# Designing a minibinder against an Amycolatopsis SRPBCC family protein

Target, an SRPBCC family protein from Amycolatopsis: MTEAQPGVLLDEHVGLVHAPFDRVSDAVLTIRTGTLAGTDVPLILSGQVGQTVVITGGPARFTATVSGAPLTLEMDPAAGWVQAKGQWWWCGRLEVREDPAGTRLVRRTYNLAGGLSGRLVPFTVGRGHDKRAVDGLHENLAVLGERLSCRTEFLH

Starting binder: QDDFDPDSEYIVTVTATNENGDRKTAKLKIKFDPDDPDDFTVIEADDEDLDDEDLFNWKLTPKIKKV

The two are predicted to dock like this:
């Protein structure tokens, strides 16, 4: 239910986690600090990293360093989202919502860049955004299904 | 918003860079929408250098020239 968007929406994908909202929300909106790898990496970073990430800061704003390149992680538990921002254009957001069958997981990609450079993003550095988001959401659902011992499904 | 001519074609040379100093380039030929000066159509692209899926944390520097 966020009224303000961080940038221009490029894609949105939705999954369903067959587990109670509070359990899914805790899993998605908890960010650990330290050196993290594999499934311990924050869910919003799935599809972005294949290796180790170093996370510092908190409790609402973190720096995640991936191969020396910093990303900014932010969360708003009351609004039900966590997001990651790259250095210039990329912002990924993961939002949890109540659903009659459990919890709806919404993953979005935004373009933060403005002007002509920004309008060129979807044709250039950002043209892989949809596949990356789809792959990331599939990984999110797999991780949550395992952690919460529940069924998950990719809706669209 | 520059005063681009919708009847003309433009060549945009883009340079993409990351924090490690890596560099990729592409050229796109575009034409601006006569009804929306913030929109354009890509007519041609020489952009095979940009097929890397790890470009989400890269920055663009465009240079535009009228054909």

All structures and binding outcomes here are predictions drawn from computed models of the interface, not measurements.

## Trial 1

Leu50Pro, Leu55Pro and Trp58Ala alter three binder loop residues. Leu50 rests on target Thr124. Leu55 meets target Val125 and hydrogen-bonds through its backbone to target Trp89, while Trp58 grazes that area. Does this variant represent an improvement in predicted binding?

Prediction: No, a large regression. The starting binder remains the parent sequence.

Pro50 leaves the target, Pro55 keeps only the hydrogen bond, and salt bridges to target Arg127 and Arg132 disappear. Two prolines may distort the loop, though the substitutions cannot be judged separately.

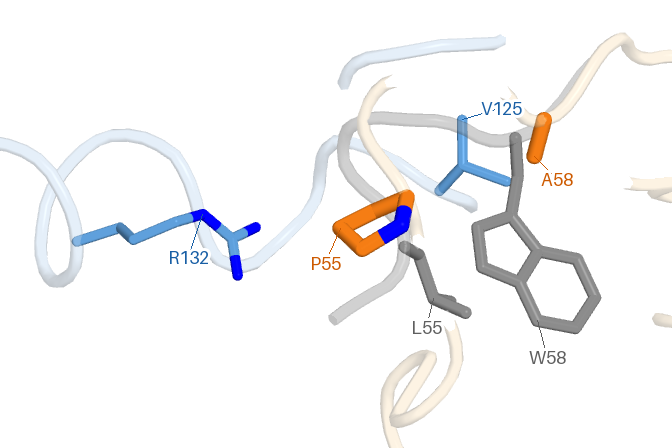
Leu55Pro and Trp58Ala near target Val125 and Arg132, with old side chains gray, new ones orange and target residues blue. Only one of the repeated predictions is pictured each time, with dashes for its possible hydrogen bonds; the text follows the consensus of the predictions, so the two can differ.

## Trial 2

Lys59Ile changes a binder strand residue lying against target Trp88. True or false: in the model, this variant outperforms the parent sequence.

Prediction: False, the two roughly tie, and the parent sequence stays.

Ile59 meets the same tryptophan. Lysine's hydrocarbon stem probably already supplies the contact that isoleucine offers.

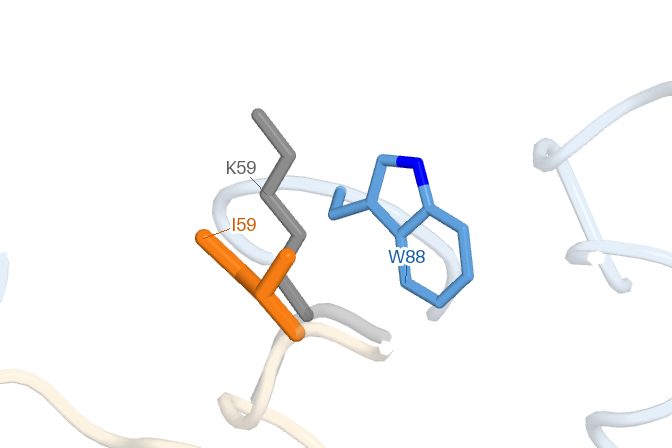
Lys59Ile beside target Trp88.

## Trial 3

Glu19Gly removes a binder loop side chain that touches target Gln87. Does it render the binder less effective in the model?

Prediction: No, about equally effective. It is not carried forward.

Gly19 makes no lasting contact, suggesting that the glutamate contributes little here.

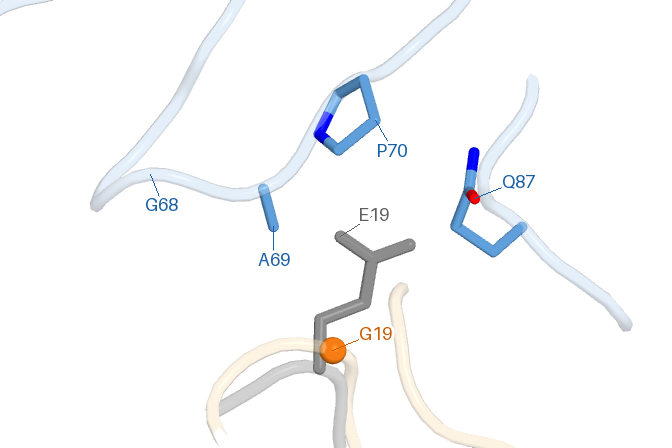
Glu19Gly near target Gly68, Ala69, Pro70 and Gln87.

## Trial 4

Asp38Tyr, Phe40Tyr and Phe56Glu come together. Binder Asp38 forms a salt bridge with target Arg119, and strand residue Phe40 sits against the target's helical Leu116, Arg119, Leu120 and Phe123. Binder Phe56, in a loop, contacts target Gln48, Leu71 and Trp90. Is this combination expected to improve binding, or is it a liability?

Prediction: It is a severe liability and is discarded.

The binder docks differently. Tyr38 moves to target Trp89 and Arg132, Tyr40 moves toward target Trp88 and Ser117, and Glu56 only skims target Arg119. Making both phenylalanines more polar while removing a salt bridge plausibly undoes the original fit.

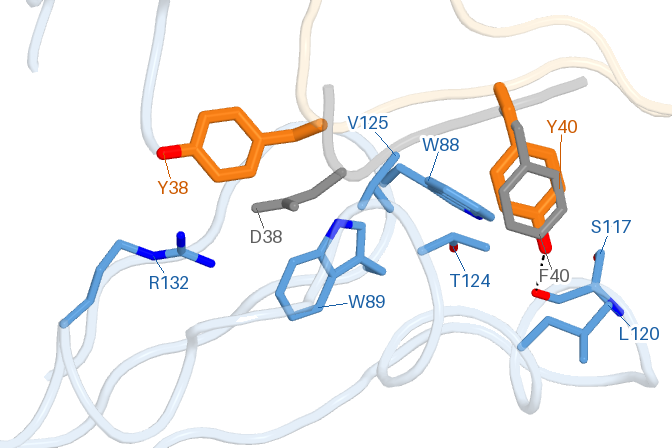
Phe40Tyr and Asp38Tyr near target Trp88, Trp89, Ser117 and Arg132, with the old binder overlaid on the new pose.

## Trial 5

Binder loop residue Asn57 hydrogen-bonds to the backbone of target Gln87. If we introduce Asn57Tyr, does predicted binding go down?

Prediction: Yes, it drops, so Asn57 stays.

Tyr57 lies against target Ala69 and Leu71 instead, and binder Leu55 loses its backbone bond to target Trp89. The bulky ring may displace the loop at a cost its new contacts cannot repay.

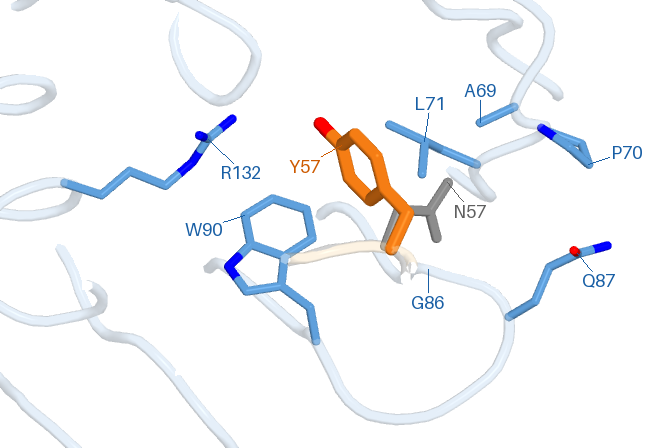
Asn57Tyr among target Ala69, Leu71 and Gln87.

## Trial 6

Pro62Leu changes a binder strand residue touching target Ser117 and Leu120. Would swapping the parent sequence for this variant improve our modeled hit?

Prediction: Yes, an improvement. This variant becomes the parent sequence.

Leu62 contacts target Leu116 and Ser117. Binder Phe32 also reaches that leucine, and binder Leu55 gains a backbone hydrogen bond with target Val125. Leucine likely suits the hydrophobic helix surface, and it restores a backbone NH that may steady the strand.

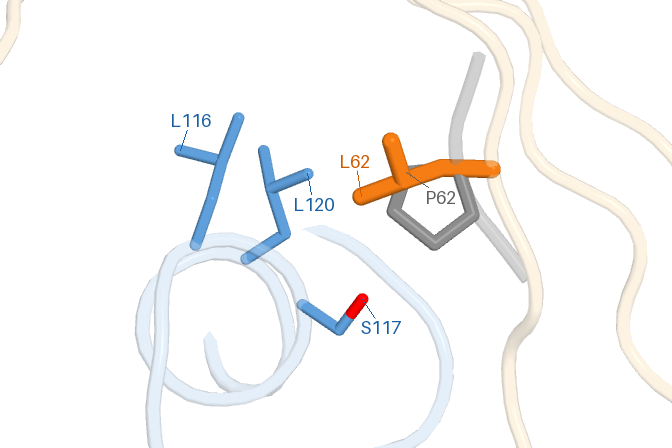
Pro62Leu against target Leu116, Ser117 and Leu120.

## Trial 7

Val12Ile, Asn20Phe and Lys24Glu are combined. Binder Val12, in a strand, brushes target Leu120, loop residue Asn20 brushes target Ser67, and Lys24 has no regular partner. Does the variant represent a predicted improvement?

Prediction: No, a large regression, and it is set aside.

Phe20 settles on target Gly68 and Ala69, while the other two positions gain nothing. Binder contacts with target Gln87, Leu116 and Arg119 vanish. The new ring may tilt the binder, but no single cause is established.

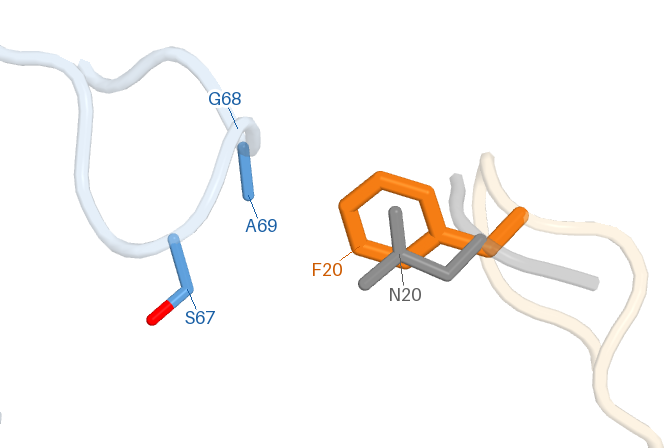
Asn20Phe beside target Ser67, Gly68 and Ala69.

## Trial 8

Val14Ala and Ala16Ser alter binder strand residues with marginal contacts around target Thr124 and Val125. They accompany Phe56Asn, which replaces the ring against target Leu71 and Trp90. True or false: this variant is expected to outperform the parent sequence.

Prediction: False, it falls far short and is dropped.

The binder shifts, and Asn56 contacts only target Ala69. Ala14 and Ser16 remain marginal. A small polar side chain probably covers the hydrophobic patch poorly, although the strand changes may also matter.

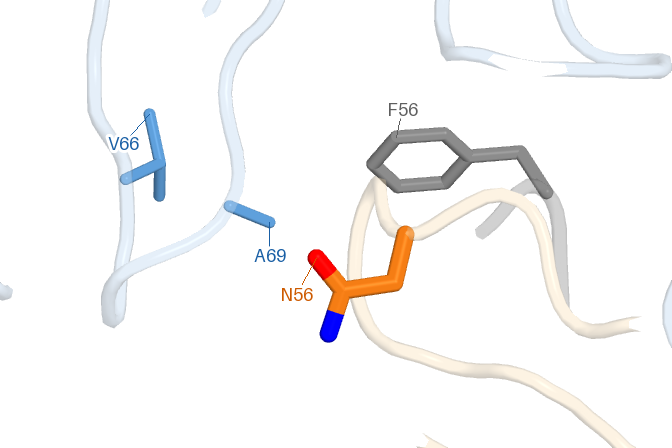
Phe56Asn near target Val66 and Ala69, with the old binder superimposed on the new pose.

## Trial 9

Leu28Ile, Asp47Ile and Leu55Ala arrive together. Binder Leu28, in a strand, lightly touches target Leu120, Phe123 and Thr124. In the binder's loops, Asp47 forms a salt bridge with target Arg127, and Leu55 engages target Trp89 and Val125. Does this set render the binder less effective in the model?

Prediction: No, more effective. All three enter the parent sequence.

Ile28 stays peripheral, Ile47 leans on target Arg127, and Ala55 keeps the Trp89 backbone bond while releasing Val125. Binder Glu19 gains target Ala69 and Pro70, and binder Asp52 gains a backbone bond to target Arg132. Arginine's hydrocarbon stem can accept a nonpolar partner and the loop may settle better, but credit belongs to the set.

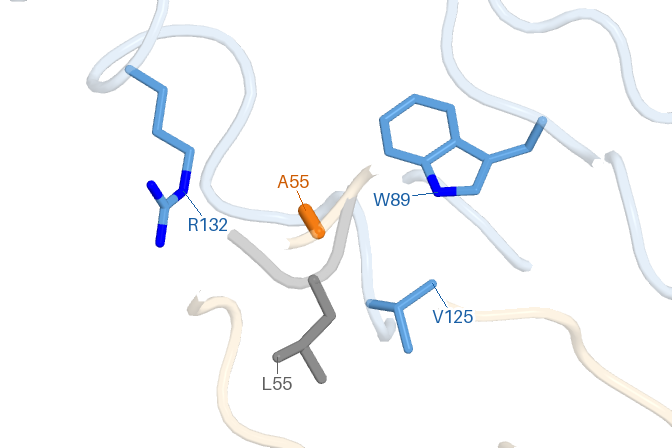
Leu55Ala near target Trp89, Val125 and Arg132.

## Trial 10

Gln1Asp, Val14Ala and Asp51Glu affect the margins. Binder Gln1 has no lasting target contact, Val14 grazes target Leu120, and Asp51 grazes target Arg127. Is the combination expected to improve binding, or is it a liability?

Prediction: It is a liability and is not kept.

Asp1 and Ala14 stand clear of the target, and Glu51 remains marginal. Binder Asp52 loses its salt bridge to target Arg132, and binder Phe56 loses target Val66. The effect appears indirect, with no clear culprit.

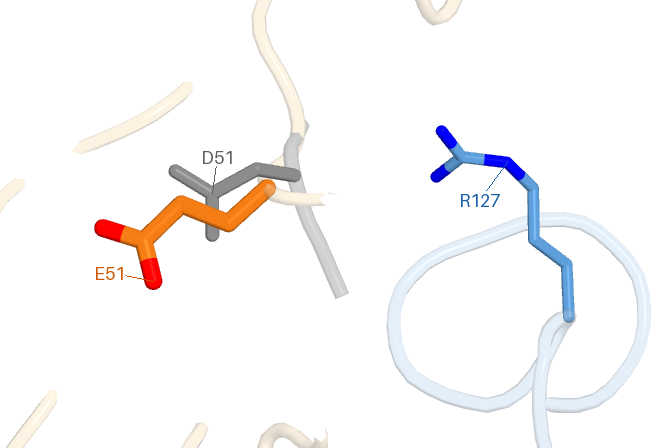
Asp51Glu near target Arg127.

## Trial 11

Binder Asp38, Leu50 and Ala55 hydrogen-bond through their backbones to target Arg119, Arg127 and Trp89, respectively. Leu50 also rests on target Thr124. If we introduce Asp38Glu, Leu50Thr and Ala55Gly, does predicted binding go down?

Prediction: Yes, sharply. The parent sequence stands.

Glu38 and Gly55 keep their bonds, but Thr50 only skims target Arg127. Lost hydrophobic contact and a more flexible loop are both plausible causes.

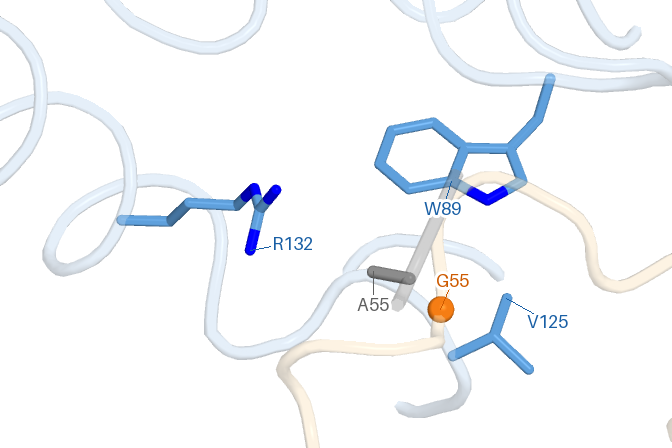
Ala55Gly near target Trp89, Val125 and Arg132.

## Trial 12

Trp58Ala alone shortens a binder loop residue that now lies against target Val125. Would swapping in this variant improve our modeled hit?

Prediction: No, a setback, so Trp58 stays.

Ala58 still contacts that valine, yet binder Glu19 and Asn20 lose contacts with target Pro70, Gln87 and Ser67. The tryptophan's bulk may help position the binder's loops.

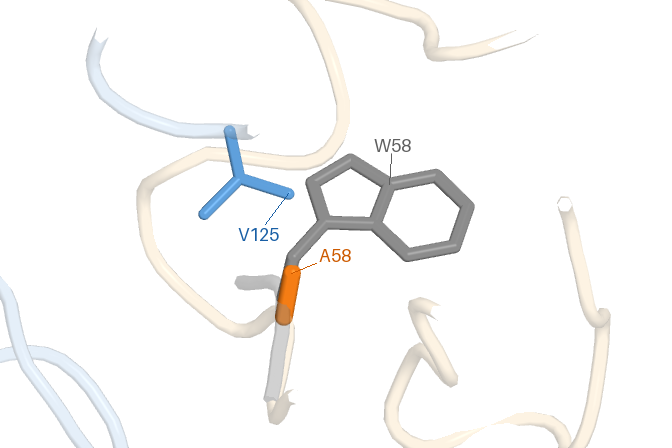
Trp58Ala beside target Val125.

## Trial 13

Asp51Glu, Glu53Pro and Phe56Pro share one binder loop. Asp51 and Glu53 brush target Arg127 and Arg132, while Phe56 covers target Val66, Leu71 and Trp90. Does this variant represent an improvement in predicted binding?

Prediction: No, a regression, and none is kept.

Glu51 loses touch, Pro53 grazes target Val125, and Pro56 retains only target Trp90. Reduced coverage of the hydrophobic patch is a likely contributor.

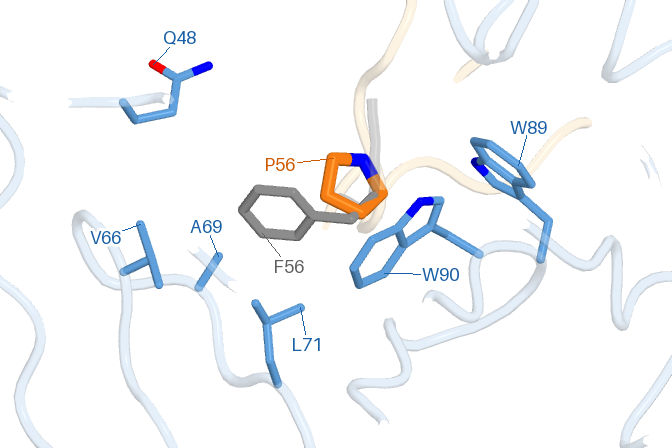
Phe56Pro near target Val66, Leu71 and Trp90.

## Trial 14

Phe56Pro now comes alone, replacing the binder ring that spans target Val66, Leu71 and Trp90. True or false: the variant outperforms the parent sequence in the model.

Prediction: False, it underperforms. Phe56 stays.

Again proline reaches only Trp90. This substitution is enough to cause a predicted loss, probably because its compact ring cannot span the patch.

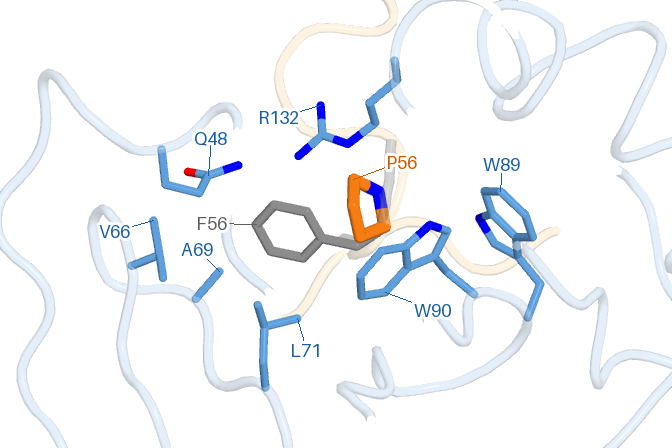
Phe56Pro alone, facing target Val66, Leu71 and Trp90.

## Trial 15

Leu62Pro restores the starting residue where the binder's leucine now meets target Leu116, Ser117 and Leu120. Does it render the binder less effective in the model?

Prediction: Yes, far less effective, so Leu62 remains.

Pro62 holds only Ser117, and binder Phe32 loses target Leu116. This mirrors trial 6 and suggests that leucine supports a small hydrophobic cluster.

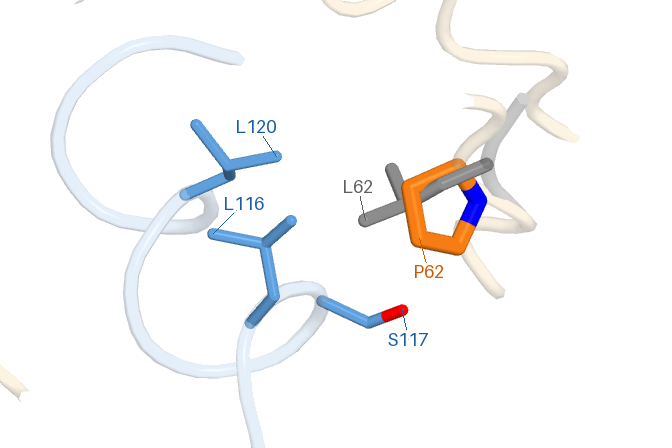
Leu62Pro beside target Leu116, Ser117 and Leu120.

## Trial 16

Glu9Ile changes a binder loop residue with no regular target partner. Is it expected to improve binding, or is it a liability?

Prediction: Neither, it is about neutral and is not adopted.

Ile9 also stays clear of the target, so its hydrophobic surface presumably has nothing there to cover.

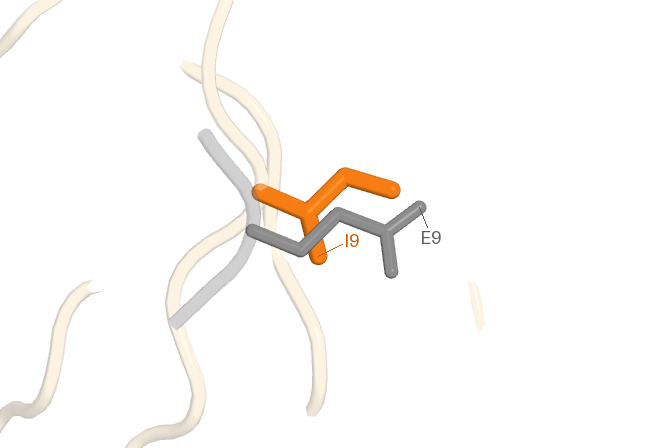
Glu9Ile, with no target residue near enough to draw.

## Trial 17

Binder Glu19 touches target Ala69, Pro70 and Gln87, Glu53 skims target Arg132, and Phe56 covers target Val66, Leu71 and Trp90. If we introduce Glu19Ala, Glu53Pro and Phe56His, does predicted binding go down?

Prediction: Yes, it drops. The parent sequence is retained.

Ala19 and Pro53 make only faint contacts, His56 misses target Val66, and binder Asp52 loses its bonds to target Arg132. Histidine's smaller, more polar ring may suit the patch less well, though its effect is not isolated.

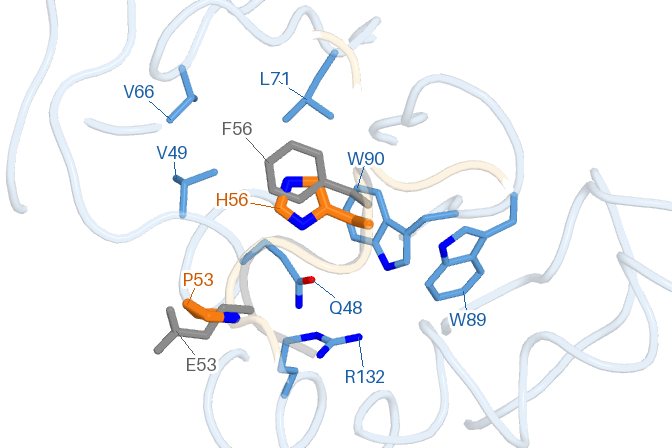
Phe56His and Glu53Pro near target Val66, Leu71, Trp90 and Arg132.

## Trial 18

Glu19Ile, Ile30Tyr and Leu50Phe are combined. Binder Glu19 meets target Ala69, Pro70 and Gln87, strand residue Ile30 grazes target Leu116, and Leu50 engages target Thr124 and Arg127. Would swapping in this variant improve our modeled hit?

Prediction: No, a major setback, and it is discarded.

Ile19 keeps only Ala69, and Tyr30 stays marginal. Phe50 adds target Val125 but loses the backbone bond to Arg127, while binder Phe32 and Ile47 lose their contacts. The larger rings may crowd their neighbors.

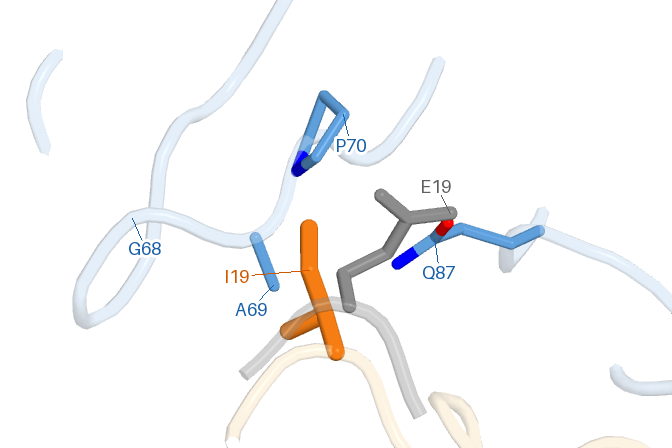
Glu19Ile near target Ala69, Pro70 and Gln87.

## Trial 19

Leu60Gln changes a binder strand residue nestled among target Trp88, Leu120, Val121 and Val125. Does the variant represent a predicted improvement?

Prediction: No, binding is about the same, and the parent sequence stays.

Gln60 keeps Trp88 and Val125 and adds hydrogen bonds to target Ser117 and Thr124. These plausibly offset the lost hydrophobic contacts.

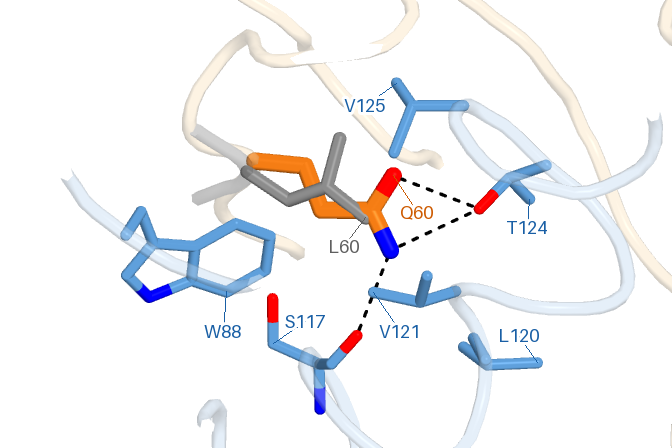
Leu60Gln among target Trp88, Ser117, Leu120, Val121, Thr124 and Val125.

## The resulting design

The best design comes from trial 9 and carries Leu28Ile, Asp47Ile, Leu55Ala and Pro62Leu. It is predicted to bind better than the starting binder, with a confidently modeled interface.

Final binder: QDDFDPDSEYIVTVTATNENGDRKTAKIKIKFDPDDPDDFTVIEADIEDLDDEDAFNWKLTLKIKKV

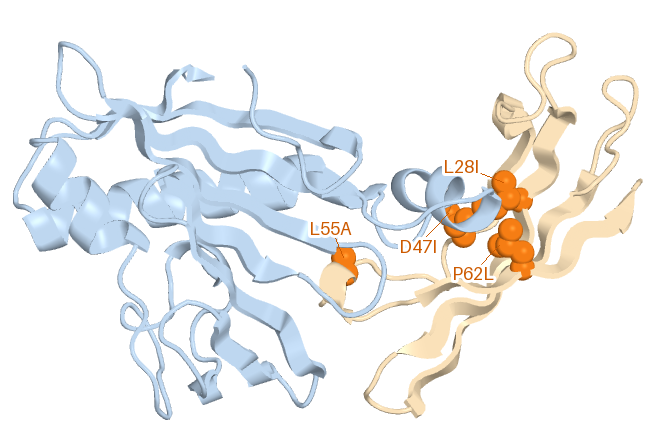
The whole final complex, with the target pale blue, the binder pale orange and side chains that differ from the start as orange spheres.

## What this target wants from a binder

The predictions favor hydrophobic coverage of two patches. The target's helical Leu116, Leu120 and Phe123 are covered by binder Phe32, Phe40, Val42 and Leu62, with the clearest evidence for leucine over proline at 62. Target Val66, Leu71 and Trp90 favor a large nonpolar ring at binder position 56, where every variant lacking phenylalanine does worse.

Between the patches, the models favor binder Trp58 over alanine and Asn57 over tyrosine. Binder position 60 accepts leucine or a glutamine that finds hydrogen-bond partners, and position 59 accepts lysine or isoleucine against target Trp88. Binder Leu50 seems worth keeping against target Thr124, although its replacements all come with other changes. Binder Ile28, Ile47 and Ala55 are favored as a group, in a design where Asp52 pairs with target Arg132 and backbone bonds reach target Trp89, Arg119 and Arg127.

The predictions discourage proline at binder positions 56 and 62 and, less certainly, polar residues at 56, prolines elsewhere in that loop and new aromatic bulk at the edges. Added hydrophobicity away from the target brings no predicted gain.